# Changing a nanobody against an FeS cluster biogenesis protein

The target was an FeS cluster biogenesis domain-containing protein from Eubacteriales, or possibly one domain of it.

Target sequence: MKVTIDPSTVEILRTMMTEQGKDAIRIKHAGPGCGGISVAIIADEQRENDEVVEDQGIKIVADKSISFFFKNAVISHTNGIYGPILKLK

Starting nanobody, numbered sequentially rather than by an antibody scheme: QVQLQESGGGLVQPGGSLRLSCAASGFTFSNYYMSWVRQAPGEGREWVSFITQSGGYIYYADSVKGRFTIARDNVKNTLYLLMDSLKSDDTAVYYCAKIDDLTPPEENAYWGQGTQVTVSS

This is the structural model for those sequences.
Amino acid sequence: MKVTIDPSTVEILRTMMTEQGKDAIRIKHAGPGCGGISVAIIADEQRENDEVVEDQGIKIVADKSISFFFKNAVISHTNGIYGPILKLK
Amino acid sequence: QVQLQESGGGLVQPGGSLRLSCAASGFTFSNYYMSWVRQAPGEGREWVSFITQSGGYIYYADSVKGRFTIARDNVKNTLYLLMDSLKSDDTAVYYCAKIDDLTPPEENAYWGQGTQVTVSS
Repeated sequence: MKVTIDPSTVEILRTMMTEQGKDAIRIKHAGPGCGGISVAIIADEQRENDEVVEDQGIKIVADKSISFFFKNAVISHTNGIYGPILKLK
Repeated sequence: QVQLQESGGGLVQPGGSLRLSCAASGFTFSNYYMSWVRQAPGEGREWVSFITQSGGYIYYADSVKGRFTIARDNVKNTLYLLMDSLKSDDTAVYYCAKIDDLTPPEENAYWGQGTQVTVSS
């Protein structure tokens, strides 16, 4: 698994972890998607079956059953209808 | 059941100020992101401002930046929008929105009935 964070997105992710009392950012399966899987990006605790990487002081986790999808992924954000939305490039 | 009740709208002159409130019930208010969204007559919905659970991250649309201030009171379960230097372009119904997560394909937002803001001379 190789995942990095867009520098402009770091503050959002750090705030998510701090305000929810979580120690990591999880990439979670959310359904079928174009070219692979669709994901949700959430604050969560690290679990025993996770693969873990760190970027810019933020621990990024995904279950080992899906971590192989993330070989050159970047966590970023864009403006949605209700504010920022997180996505994986 | 989730309930959001917006209030504080009204008629003001250009350059005026208003404070909108959004009373929340039926959910643990402090656990959710909150936003203000507005809809002008004949237009689609436009995002205005966003705030995290405790206000650690606040973001504004470019059209309101420097004029509007979002705030929340997690003891009173209330979201606020302080609007200064109002312009005719700010005329709209303003909705507060409860945001579950920041995941794109589906927005799991709930919003209330809205409060009308009218800026005219």

Every structure here was computed, and every binding outcome was inferred from those predictions rather than measured.

## 1. F50I

The F50I mutant came out behind its parent, the best design so far, in the prediction. In the binder's CDR2, F50 had rested against target G83 and P84, whereas the mutant could not be placed reliably. A flat ring probably covered this glycine and proline surface better than a smaller, branched side chain. The starting design remained the parent.

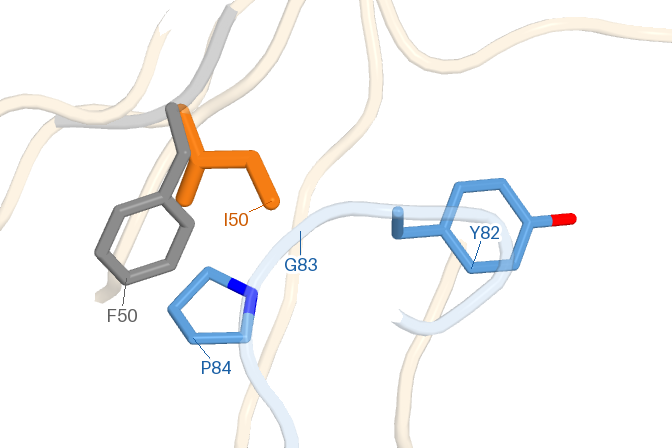
F50I overlaid on the parent's pose by target Y82, G83 and P84, with the old side chain gray, the new one orange and target residues blue. These views use one predicted model apiece and draw its polar contacts as dashes; the text goes by what most predictions agree on, which may be fewer bonds.

## 2. I99V

I99V left predicted binding about the same. Isoleucine and valine at this CDR3 position both touched target Y82, suggesting that the extra carbon contributed little. The change was not carried forward.

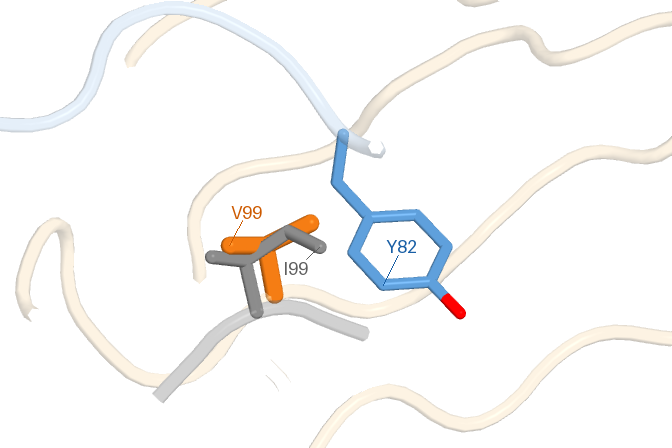
I99V beside target Y82.

## 3. T52S and L102V

Together, T52S and L102V made a poorer predicted binder, and were dropped. Binder T52 had touched target T15 and hydrogen-bonded to E19. Binder L102 had lain against target L86, their backbones joined by a hydrogen bond. Both changes removed nonpolar bulk, but the mutant had no dependable pose, and neither could be blamed alone.

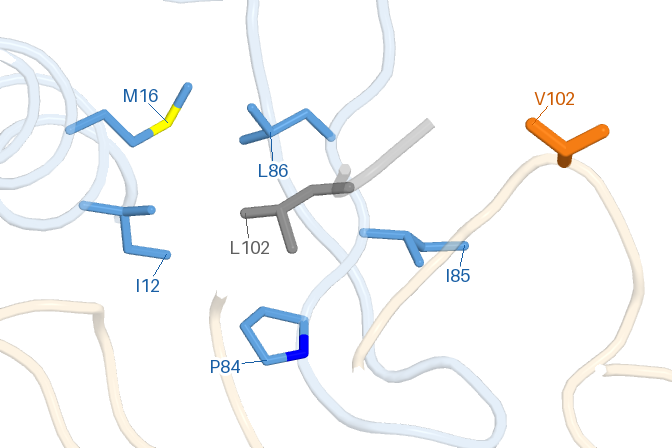
L102V overlaid on the parent's pose near target I12, M16 and L86.

## 4. Y57V

With Y57V, the nanobody was expected to be a weaker binder. The CDR2 tyrosine had covered target E11, I12 and T15. No clear binding arrangement emerged with valine, which may have been too short to span this helical surface. The parent kept Y57.

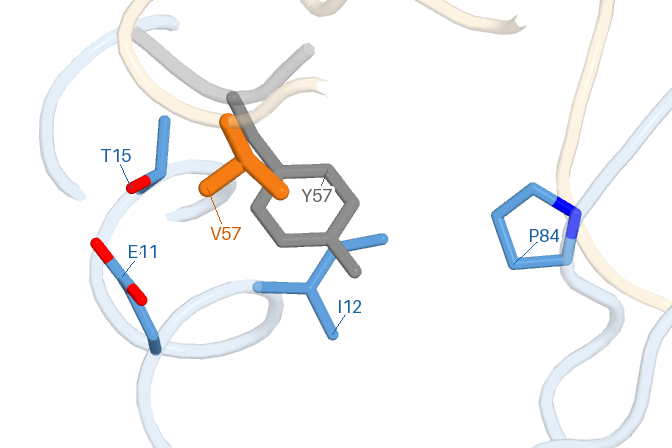
Y57V near target E11, I12, T15 and P84.

## 5. Y33I, S35M, I99L and L102Y

The prediction put the combination of Y33I, S35M, I99L and L102Y behind the parent. In CDR1, Y33 had hydrogen-bonded to target Q20, and S35 to the backbone of target Y82. Their replacements lacked the necessary hydroxyl groups. The CDR3 changes also reshaped side chains that had met target Y82 and L86. Uncertain placement left the cause unresolved, and nothing was kept.

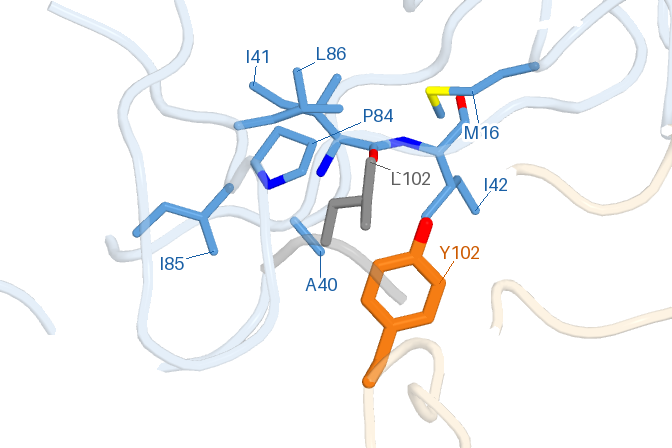
L102Y superimposed on the parent's pose near target M16, A40 and L86.

## 6. Y33F, F50M, I99Y and L102V

A mutant carrying Y33F, F50M, I99Y and L102V was a poorer predicted binder and was set aside. It lost the hydroxyl that had bonded to target Q20 and the ring over G83 and P84, while gaining bulk near Y82 and shedding some near L86. Any of these could have mattered, and the model offered no trustworthy complex to inspect.

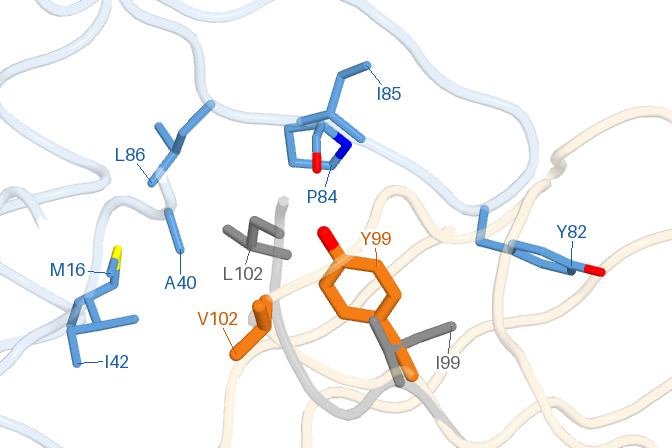
L102V and I99Y overlaid on the parent's pose near target M16, Y82 and L86.

## 7. Y33N and L102D

Y33N with L102D came out behind in the prediction, so the parent stood. The mutant's position on the target was uncertain. Asparagine may have fallen short of target Q20, which tyrosine had reached, and aspartate would have put a charge where leucine had met the nonpolar target L86.

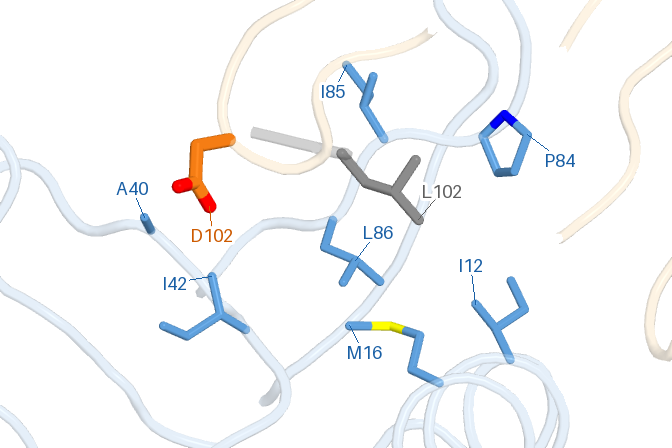
L102D superimposed on the parent's pose near target I12, M16 and L86.

## 8. G55H and G56Y

Making G55H and G56Y was expected to give a weaker binder. Binder G55 had only grazed target E19, while the G56 backbone had hydrogen-bonded to it. Glycine permits turns that other residues resist, so the large replacements may have distorted or crowded CDR2, although no reliable pose was available to show this. Both glycines stayed.

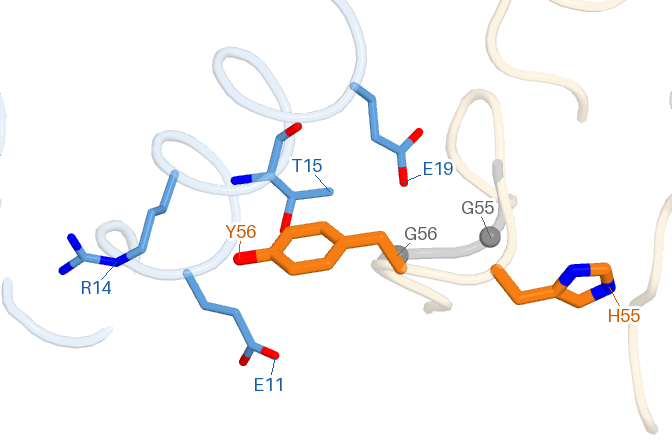
G55H and G56Y overlaid on the parent's pose near target E11, R14, T15 and E19.

## 9. P104Y

P104Y came out ahead in the prediction and became the parent. The CDR3 proline had touched target I85. Tyrosine instead lay against target V39 and A40 and hydrogen-bonded to the V39 backbone. Elsewhere, binder P105 gained contact with target Y82, while binder R45 lost its hydrogen bond to that residue. A side chain able to make a polar interaction plausibly helped, as might relief from proline's backbone constraint.

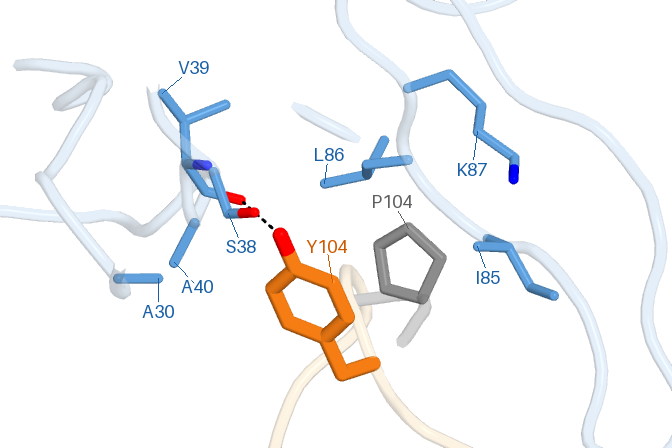
P104Y near target V39, A40 and I85.

## 10. T52S and S54K

Pairing T52S with S54K produced a better predicted binder, and both changes were carried forward. Serine at 52 kept the hydrogen bond to target E19 but gave up contact with T15. At 54, the binder's backbone bond to E19 persisted. Lysine replaced serine's other bond with one to the E19 backbone and also lay against that residue.

The added packing may have helped, though the changes were not separated. That T52S was tolerated here pointed toward L102V as the likelier problem in mutant 3.

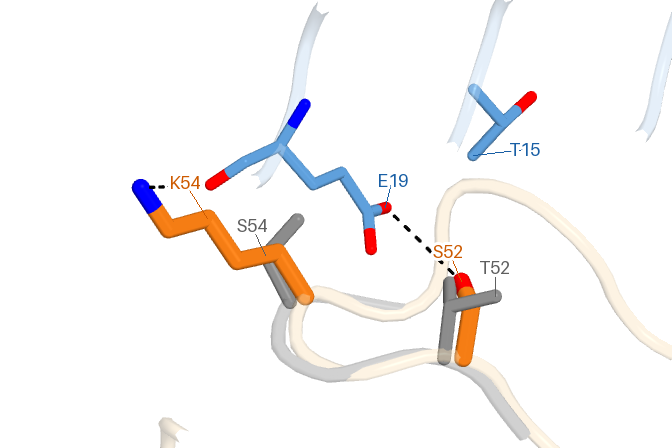
T52S and S54K beside target T15 and E19.

## 11. K54T

On its own, K54T fell behind in the prediction, and lysine stayed. Threonine still touched and hydrogen-bonded to target E19, but lysine's bond to the E19 backbone was gone, and binder Y104 lost contact with target A40. Those losses, or the removal of a positive charge near glutamate, might have mattered in this parent.

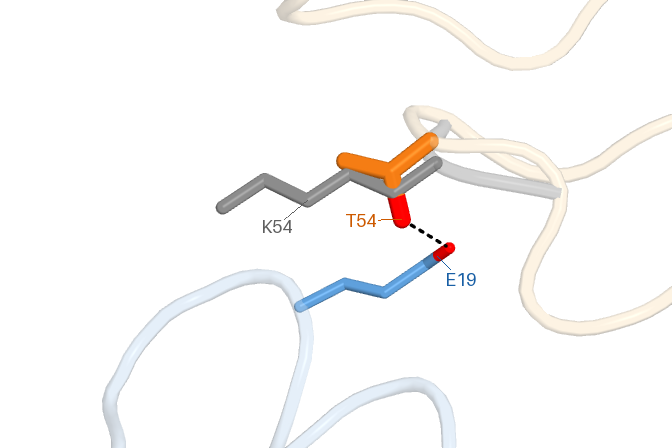
K54T beside target E19.

## 12. Q53F, Y57F, Y59F and L102M

The mutant with Q53F, Y57F, Y59F and L102M was expected to be a stronger binder and became the parent. Binder F53 kept the backbone bond to target E19 and added packing against E19 and Q20. Binder F57 exchanged target E11 for M16 while staying on I12 and T15. Binder F59 gave up tyrosine's hydrogen bond to target H77 and met I12 and P84.

In CDR3, M102 preserved the packing and backbone pairing with target L86, and touched I12 and P84 in place of M16. Binder S35 lost its packing against target Y82. Better coverage of the nonpolar surface around target I12 and P84 was a reasonable explanation, but the credit belonged to the group.

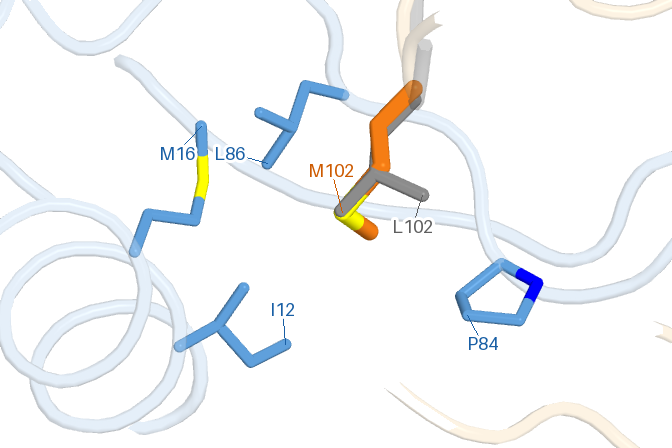
L102M among target I12, M16, P84 and L86.

## 13. F50S and E106M

F50S plus E106M gave a far poorer predicted binder and was discarded. Binder F50 had covered target G83 and P84, and binder E106 had touched target I81 and Y82. The mutant found no convincing placement. Loss of the ring fitted the earlier F50I result, although E106M could also have contributed.

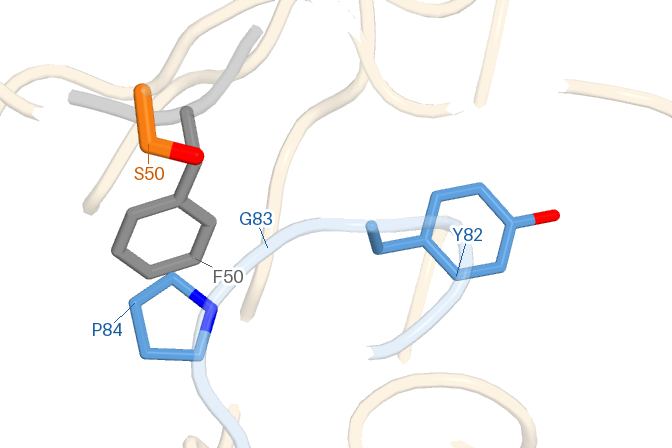
F50S near target Y82, G83 and P84.

## 14. S52Y, F57L, I99P and Y104S

With S52Y, F57L, I99P and Y104S, the mutant finished roughly level in the prediction, and the parent was retained. Binder Y52 traded serine's bond to target E19 for one to Q20 and spread over T15, M16 and E19. Binder L57 touched target E11 in place of M16, P99 still met target Y82, and S104 had no consistent partner where tyrosine had reached target A30 and V39.

Binder S35 regained packing on target Y82. However, binder Y33 lost its bond to target Q20, while F53 lost packing and G55 a backbone bond, both with target E19. Gains and losses may have cancelled.

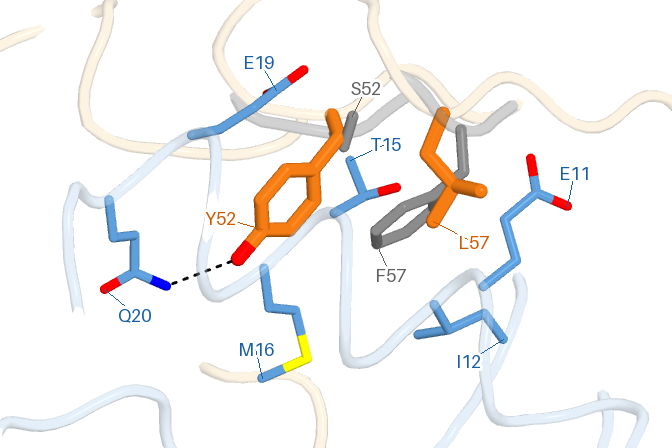
F57L and S52Y near target I12, T15, M16, E19 and Q20.

## 15. F50L and S52Y

The prediction placed F50L with S52Y far behind, and neither was kept. Leucine only skimmed target Y82, G83 and P84, where phenylalanine had sat against the last two. Binder Y52 lost serine's bond to target E19, bonded instead to the I12 backbone and covered T15, M16 and E19.

Other contacts shifted too: binder R45 bonded to target Y82, W47 reached target P84, F57 moved from target M16 to E11, and K54 stopped packing against target E19. Since S52Y had also appeared in a level mutant, losing F50 seemed the likelier cause, though it was not isolated here.

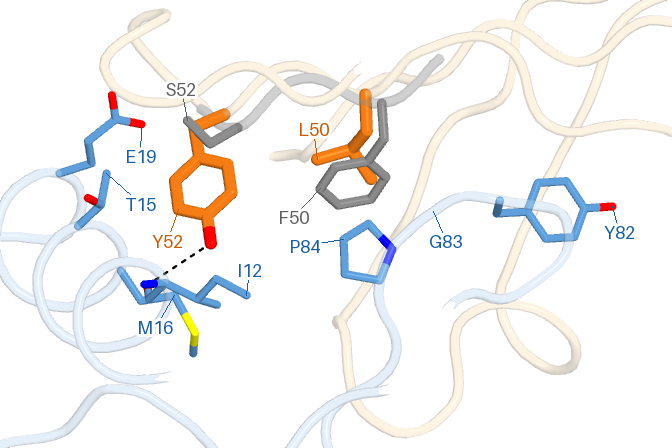
S52Y and F50L near target I12, T15, E19, G83 and P84.

## 16. K54T, Y104D, N108D and A109P

Combining K54T, Y104D, N108D and A109P yielded a better predicted binder, and all were kept. Binder D104 left tyrosine's site at target A30 and V39 to touch I85 and form a salt bridge with K87. Binder D108 hydrogen-bonded to target Y82, whereas asparagine had made no lasting contact, and P109 met the same tyrosine as alanine had. Binder T54 kept lysine's contacts with target E19 and added a hydrogen bond.

Binder F59 gained contact with target H77, and M102 with target I85, while binder V37, A97 and I99 drew away from target Y82. The new polar interactions may have outweighed those losses. K54T alone had been unfavorable in an earlier parent, so its presence here did not show that it helped.

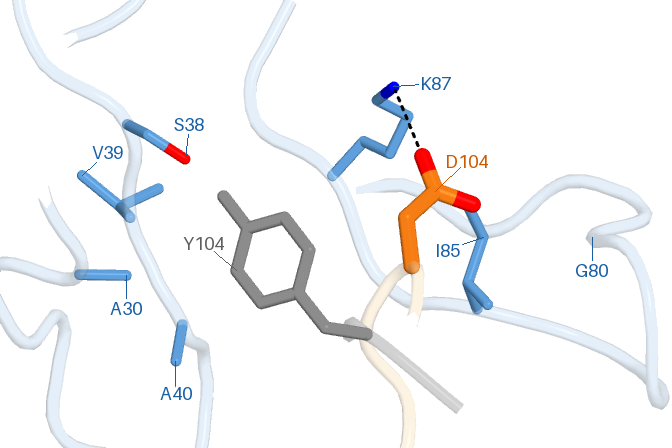
Y104D near target A30, V39, I85 and K87.

## The resulting design

Mutant 16 was the best overall, far ahead of the start in the prediction and with a confidently modelled interface. It carried T52S, Q53F, S54T, Y57F, Y59F, L102M, P104D, N108D and A109P.

Final sequence: QVQLQESGGGLVQPGGSLRLSCAASGFTFSNYYMSWVRQAPGEGREWVSFISFTGGFIFYADSVKGRFTIARDNVKNTLYLLMDSLKSDDTAVYYCAKIDDMTDPEEDPYWGQGTQVTVSS

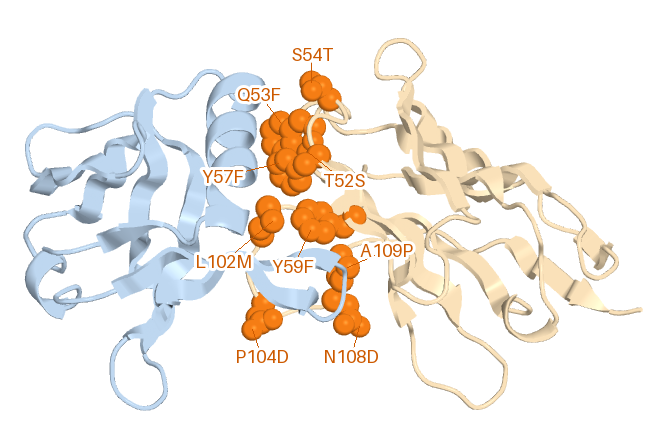
The whole final complex, with the target pale blue, the binder pale orange and side chains that differ from the start as orange spheres.

## What this target wanted from a binder

The predictions favored phenylalanine at binder position 50, over target G83 and P84. They also favored a CDR2 loop that hydrogen-bonded to target E19 through its backbone and a small hydroxyl side chain at 52. As a group, phenylalanines at 53, 57 and 59 and methionine at 102 suited the target's helix and neighboring strands, with the backbone of 102 paired to target L86.

At binder position 104, the favored designs had a side chain with a polar partner: tyrosine to the target V39 backbone, or aspartate to target K87. In the final model, target Y82 was surrounded by binder W47, P105, P109 and W111 and hydrogen-bonded by S35 and D108, while binder Y33 held target Q20.

The predictions argued most consistently against replacing binder F50, and also against valine at 57. With less certainty, because these changes came in combinations, they disfavored valine, aspartate or tyrosine at 102, the loss of Y33, and bulky residues in place of G55 and G56.